The surface this nanobody covers is a largely nonpolar patch on a bacterial hydrogenase formation chaperone of the HypC/HybG/HupF family. It takes in the N-terminus, several strands with their adjoining loops, and one side of a helix.

Target sequence: MCLAVPCKVIEIEGRHALVEGAGHRRQVETLLLKNKDVRVGDYLLVHEELAITILPTDEALRILKMIESLSELPGVH

Starting nanobody: QVQLQESGGGLVQPGGSLRLSCAASGSISDLLAIGWYRQAPGKQREQVATIYDNDVTKYADSVKGRFTISRDNAKNTVYLQMNSLKPEDTAVYYCNALQLLGGYQVSHSWGQGTQVTVSS

Co-folded model of the target and the binder:
Amino acid sequence: MCLAVPCKVIEIEGRHALVEGAGHRRQVETLLLKNKDVRVGDYLLVHEELAITILPTDEALRILKMIESLSELPGVH
Amino acid sequence: QVQLQESGGGLVQPGGSLRLSCAASGSISDLLAIGWYRQAPGKQREQVATIYDNDVTKYADSVKGRFTISRDNAKNTVYLQMNSLKPEDTAVYYCNALQLLGGYQVSHSWGQGTQVTVSS
């Protein structure tokens, strides 16, 4: 069981998007988002190399802030 | 989580056909994708065919035009129709489901596999 994470769309290329998450850029498949209006700057919920859904920006940022806070807890290594 | 049971494997001559079934049971909500992977001895497991919850399909290049994935939602079952079978299609075929769980958690579920053997 893994968390899907928000990633920001940098570029859109056919059935793929270049996204940025945790300071790294990678390609993800957008097959689940066919017929959706994905745009540069959107946040996508991503698992492995698959984009699952488009997240509202405020929700994406809230999730990212929560993930960042967990990595800062004492004893987390 | 969803539970998956494959069936329909067997021994078939080159050029023959088989239809695999994957019955889904248990916690079947929020299935994002369900499909078929295969693994031949000494090789890595590879994606064969996937159907997404928006009915988009994805096929490995090696099976395009010969294999067809389909879904019967009333039976919670996914099928792989395999036509024009070749010896290189010989493998254990696994059903796989990608499921969205609460709180943005995702999980893969695997069946136990069904053997397909294509031999003269």

Residues are numbered sequentially along each chain, without an antibody numbering scheme. All the structures here are computed, and every outcome is a calculation on the modelled interface rather than a measurement.

At the start, the binder's CDR1 touches target I52, while CDR2 lies over target L31, L32 and L50 and forms a salt bridge with target E29. CDR3 makes backbone hydrogen bonds to target C2 and A4 and reaches toward the helix. This design is our first lead, and each variant is built on the current lead and compared with it.

What happens when V106W puts the largest aromatic side chain into CDR3?

Result: The variant is far less likely to bind, by the model. The valine rests against target H47 while its backbone hydrogen-bonds to target C2. With tryptophan, the nanobody cannot be placed reliably. A plausible inference is that the backbone pairing holds this position too close to the target for so large a ring.

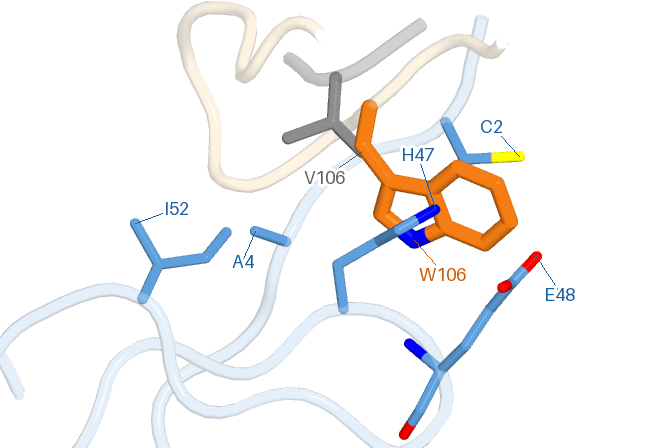
V106W laid onto the earlier pose near target C2, A4 and H47, with the old side chain gray, the new one orange and target residues blue. Each close-up shows one of several predicted models, with close polar atoms joined by dashes; the text counts only contacts that most of the models share.

Further back in CDR3, how does a positive charge fare in Y104K?

Result: Predicted affinity is lower. The tyrosine lies against target L45 and I63 and hydrogen-bonds to target E59. Lysine keeps the backbone bond to target A4 but trades those side-chain contacts for one with target M66. It forms no salt bridge with E59, so little seems to repay the lost packing.

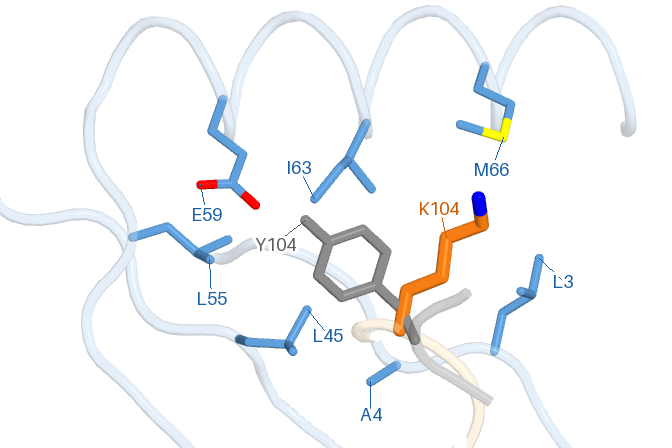
Y104K among target A4, L45, E59, I63 and M66.

And the opposite charge, Y104E?

Result: Predicted affinity is essentially unchanged, and the lead stays. Glutamate loses target L45 and E59, but keeps A4 and I63 and adds M66, while binder V106 gains packing on target C2. Holding on to I63 may be what separates it from lysine, though the contacts do not fully explain why an acid is tolerated here.

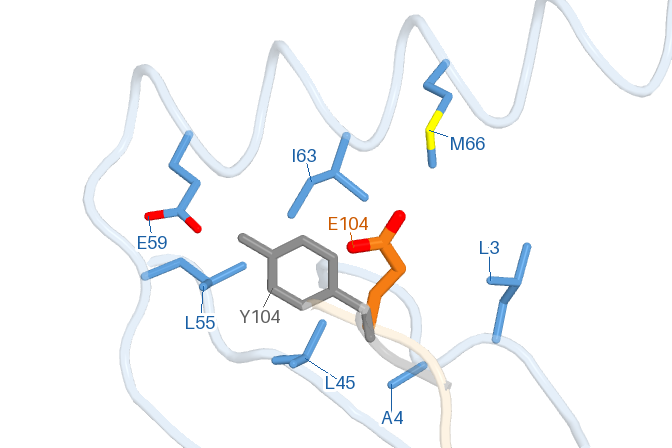
Y104E with target A4, L45, E59, I63 and M66.

What if CDR1 and CDR3 change together, in L32H+Y104Q?

Result: The pair is predicted to weaken binding. Polar side chains replace both the leucine that touches target I52 and the tyrosine that touches target L45 and I63, and the model finds no dependable arrangement for the complex. Lost hydrophobic contact is a reasonable guess, but we cannot assign the effect to either substitution.

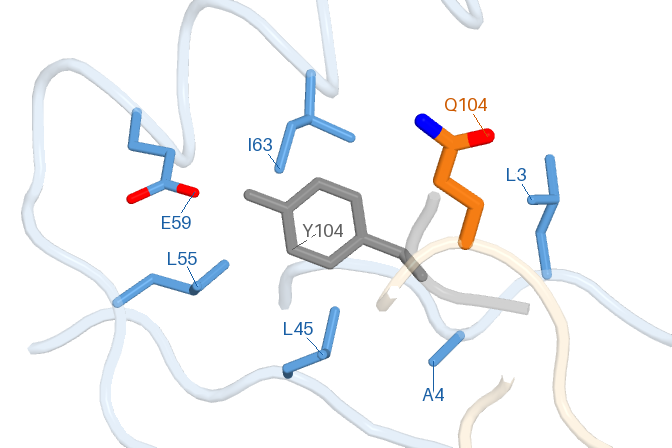
Y104Q laid onto the earlier pose, near target L45, E59 and I63.

How does V106F, with a single aromatic ring, compare with valine?

Result: It is disfavored by the calculation, though less severely than tryptophan. Again the pose is uncertain, so we cannot say whether the contacts with target C2 and H47 survive. The two aromatic variants together suggest limited room for a rigid ring.

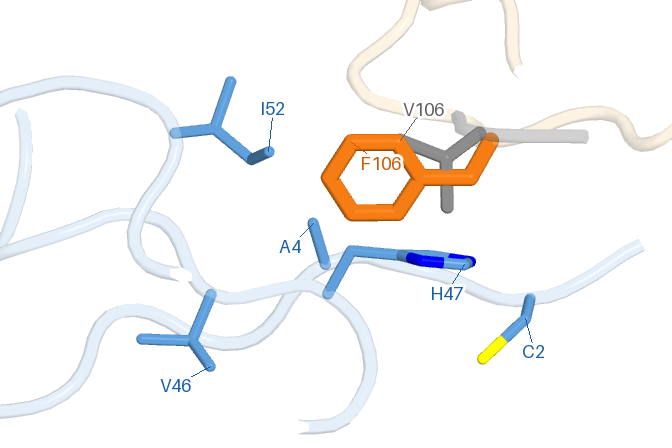
V106F near target C2, A4, H47 and I52.

What about flexible methionines in CDR2 and CDR3, V56M+V106M?

Result: The calculation sees little difference, and the valines stay. Binder M56 covers target L31 and K34 just as valine does. Binder M106 keeps target C2 and H47 and extends to A4 and I52, while binder K58 adds packing on target E29. A chain that bends can apparently fit at 106 where rings struggle, but the pair's extra contacts bring no net gain.

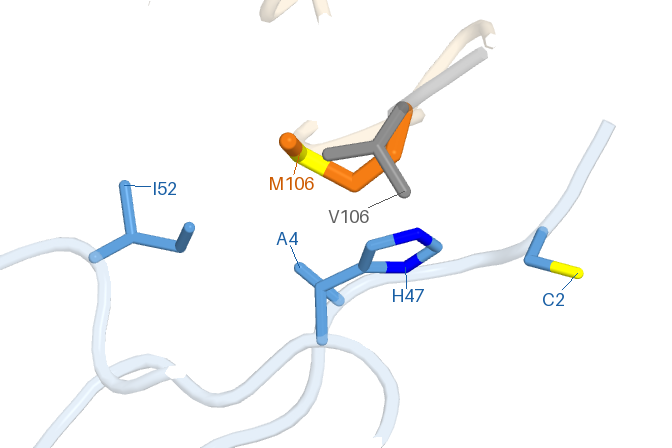
V106M beside target C2, A4, H47 and I52.

In CDR2, what comes of exchanging a ring for a branched side chain with Y52I?

Result: Binding is predicted to weaken. The tyrosine spans target L31, L32 and L50, and without it the nanobody's placement becomes doubtful. Isoleucine is hydrophobic too, so the likely difference is shape: it lacks the reach and broad face to cover that leucine cluster.

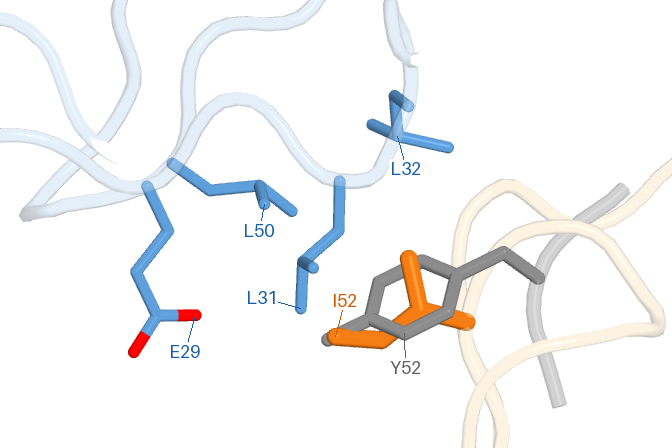
Y52I with target E29, L31, L32 and L50.

What does removing a CDR1 side chain do, in L32G?

Result: The model rates this variant less likely to bind. The leucine's contact with target I52 disappears, and glycine only grazes target L32. Binder N54 also stops packing on target L32. New contacts appear, including binder L100 on target I52, but they seem not to make up for the missing side chain.

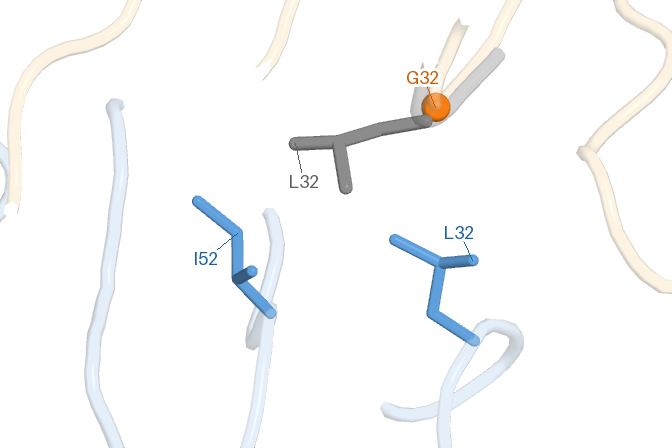
L32G next to target L32 and I52.

Suppose only a hydroxyl is removed, with Y104F?

Result: This is predicted to improve binding, and it becomes the current lead. The ring gives up target L45 and the hydrogen bond to E59, keeps I63, and gains L3, M66, I67 and L70. The backbone bond to A4 holds. Elsewhere, binder H108 now hydrogen-bonds to target H47, and binder V106 packs on target C2. Without a polar tip to satisfy, the ring can apparently settle against the helix's hydrophobic face.

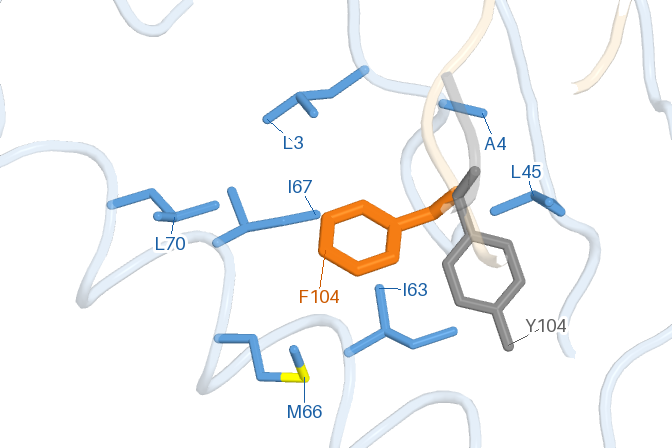
Y104F among target L3, L45, I63, M66, I67 and L70.

What follows when A33Y enlarges a small CDR1 residue?

Result: Predicted affinity is higher, so Y33 joins F104 in the current lead. Alanine makes no lasting contact, whereas tyrosine reaches target L50. Its neighbor, binder L32, also gains contact with target L32. The ring probably fills unused space beside the leucine cluster, burying more nonpolar surface.

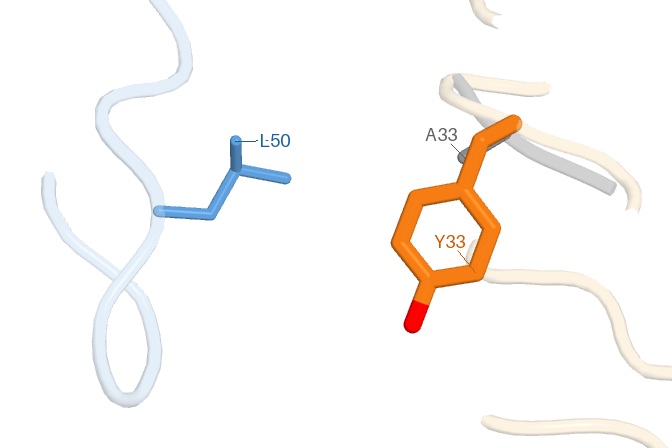
A33Y and target L50.

Does it matter if G102S gives a CDR3 glycine a side chain?

Result: The predicted effect on binding is negligible, and glycine stays. Neither residue makes a persistent contact with the target, so the small hydroxyl presumably has little to gain or disturb.

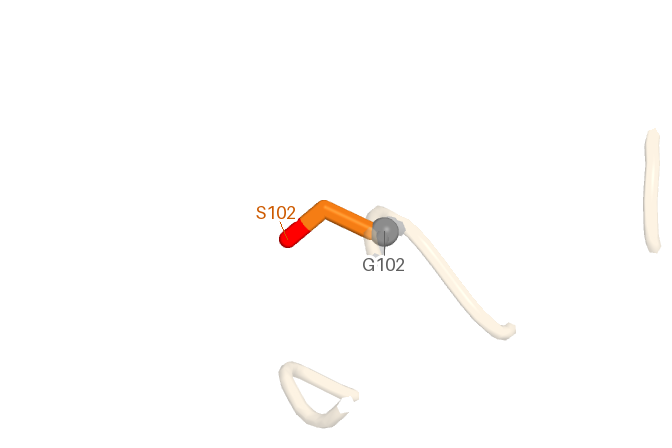
G102S, with no target residue close enough to be drawn.

What about an acid two residues earlier in that loop, L100E?

Result: The calculation strongly disfavors it. Leucine only brushes target L45 and I52, and glutamate holds no contact at all. Binder F104 also changes partners, losing target I67 and gaining L45. A charge may be costly beside this nonpolar surface, or the leucine may support the loop's shape. Its light contacts alone would not suggest so large an effect.

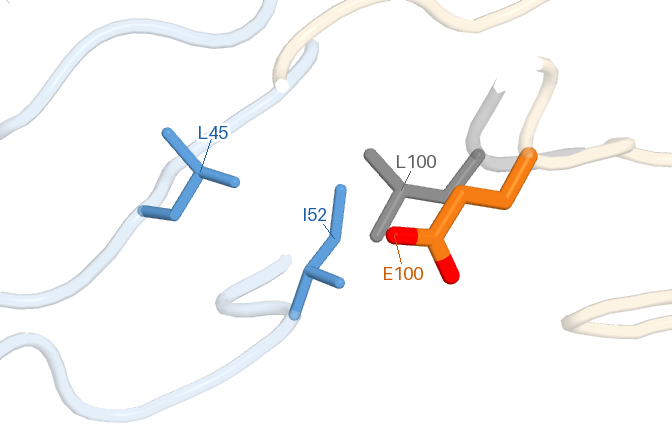
L100E near target L45 and I52.

With Y33 now in place, how does F104Y behave?

Result: Restoring the hydroxyl is predicted to impair binding. Tyrosine keeps target L3, A4, I63 and M66, but exchanges I67 for L45 and makes no hydrogen bond to E59. Binder L101 gains target M1, while binder V56 loses target K34. This supports the inference that a hydroxyl keeps the ring from its best seat on the helix.

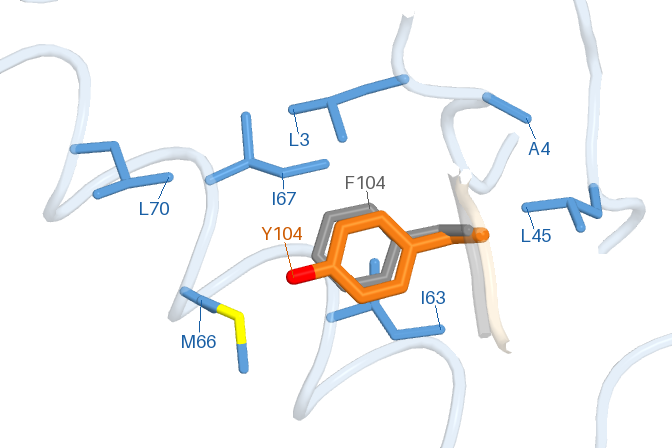
F104Y among target L3, L45, I63, M66 and I67.

How does the shorter acid do at position 100, in L100D?

Result: Predicted affinity is much lower. Like glutamate, aspartate loses the leucine's light touch on target L45 and I52. Binder F104 loses target L3, M66 and I67, although binder L101 picks up target M1. Both acids disturb the phenylalanine's packing, which suggests that L100 helps position it.

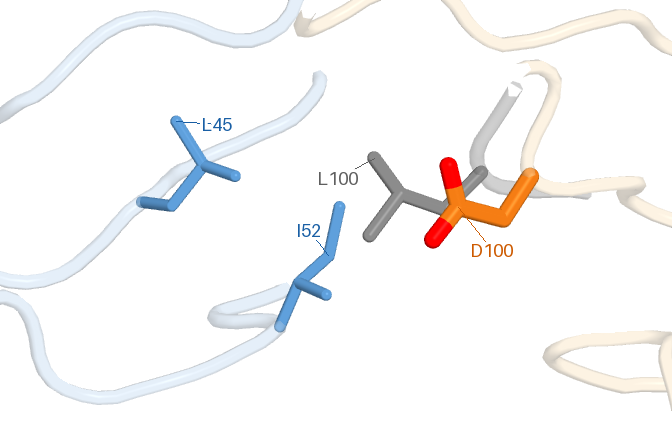
L100D near target L45 and I52.

What happens with two polar substitutions in CDR2 and CDR3, D53Q+G103S?

Result: The pair is favored by the calculation and is carried into the current lead. Glutamine, like the aspartate it replaces, only skims target L32. Serine keeps glycine's faint contact with target L45 and adds an equally faint one with I63. Removing a charge near a leucine or stiffening CDR3 might help, but the contacts explain little, and neither substitution can be credited alone.

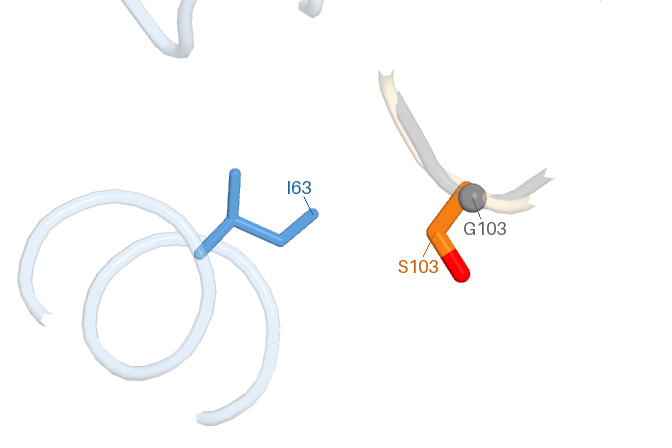
G103S beside target I63.

How does a larger ring sit against the helix, in F104W?

Result: The variant is less likely to bind, according to the model. Tryptophan keeps the phenylalanine's contacts with target L3, A4, I63, M66 and I67, and adds L70. The contacts therefore do not account for the decline. Its bulk or its polar ring nitrogen may suit the site less well.

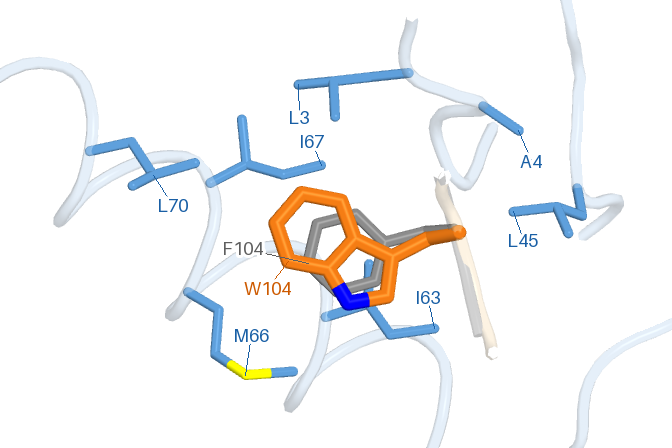
F104W among target L3, I63, M66, I67 and L70.

Back in CDR1, what does shortening the leucine with L32V do?

Result: Predicted affinity holds about level, and leucine stays. Valine loses target L32 but still packs on target I52, while binder L100 settles against target L45. Set beside the glycine variant, this suggests that a side chain reaching I52 is what counts here.

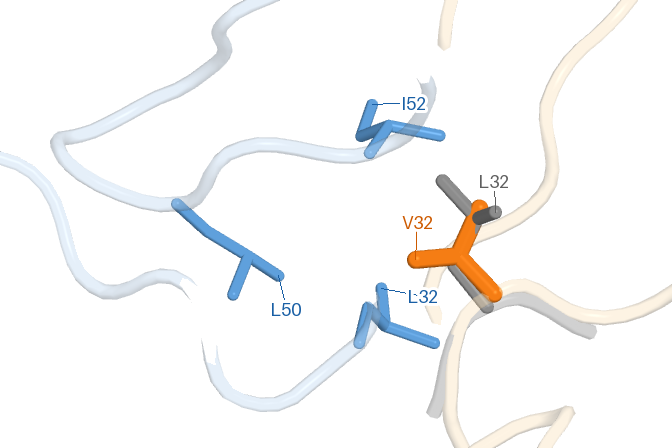
L32V with target L32, L50 and I52.

What does a negative charge do next to the phenylalanine, in S103D?

Result: The calculation neither favors nor disfavors it, so serine remains. In place of serine's glancing contacts with target L45 and I63, aspartate forms a salt bridge with target R62 but also comes close to the negative target E59. Attraction and repulsion plausibly cancel.

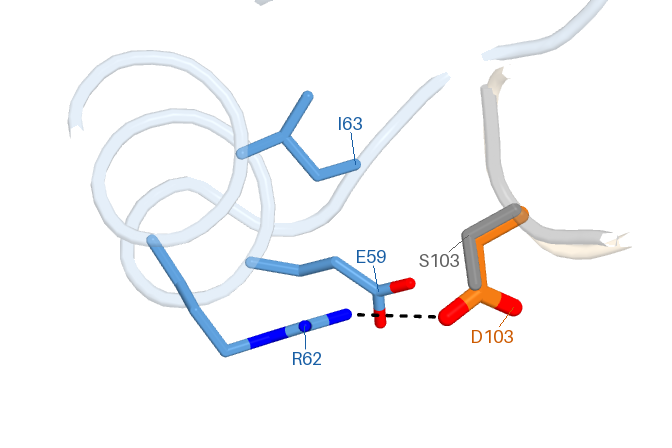
S103D near target E59, R62 and I63.

The best design overall carries A33Y+D53Q+G103S+Y104F. By the model it is far more likely to bind than the starting nanobody, and its interface is predicted with confidence.

Final nanobody: QVQLQESGGGLVQPGGSLRLSCAASGSISDLLYIGWYRQAPGKQREQVATIYQNDVTKYADSVKGRFTISRDNAKNTVYLQMNSLKPEDTAVYYCNALQLLGSFQVSHSWGQGTQVTVSS

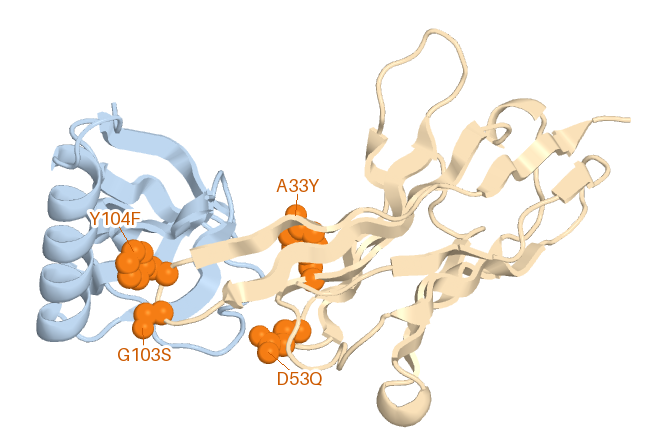
The whole final complex, with the target pale blue, the binder pale orange and the side chains that differ from the start as orange spheres.

So what does this target want from a binder? The predictions favor well-fitted nonpolar cover in two places. Against target L3 and the helix residues I63, M66 and I67, they prefer phenylalanine at binder 104 to tyrosine or tryptophan. Over target L31, L32, L50 and I52, they favor tyrosines at binder 33 and 52, with leucine or valine at binder 32.

Between these patches, the modelled backbone at binder 104 and 106 pairs with target A4 and C2, and 106 suits a compact or flexible nonpolar side chain. Leucine is worth keeping at binder 100 despite its light contact, and Q53 and S103 are favored as a pair. The predicted interface also retains hydrogen bonds from binder N54 to the backbone of target L31 and L32 and from binder H108 to target H47, plus the salt bridge from binder K58 to target E29, though none is tested directly.

Above all, the calculations argue against acids at binder 100 and aromatic rings at 106. They also disfavor lysine at 104, isoleucine at 52 and glycine at 32.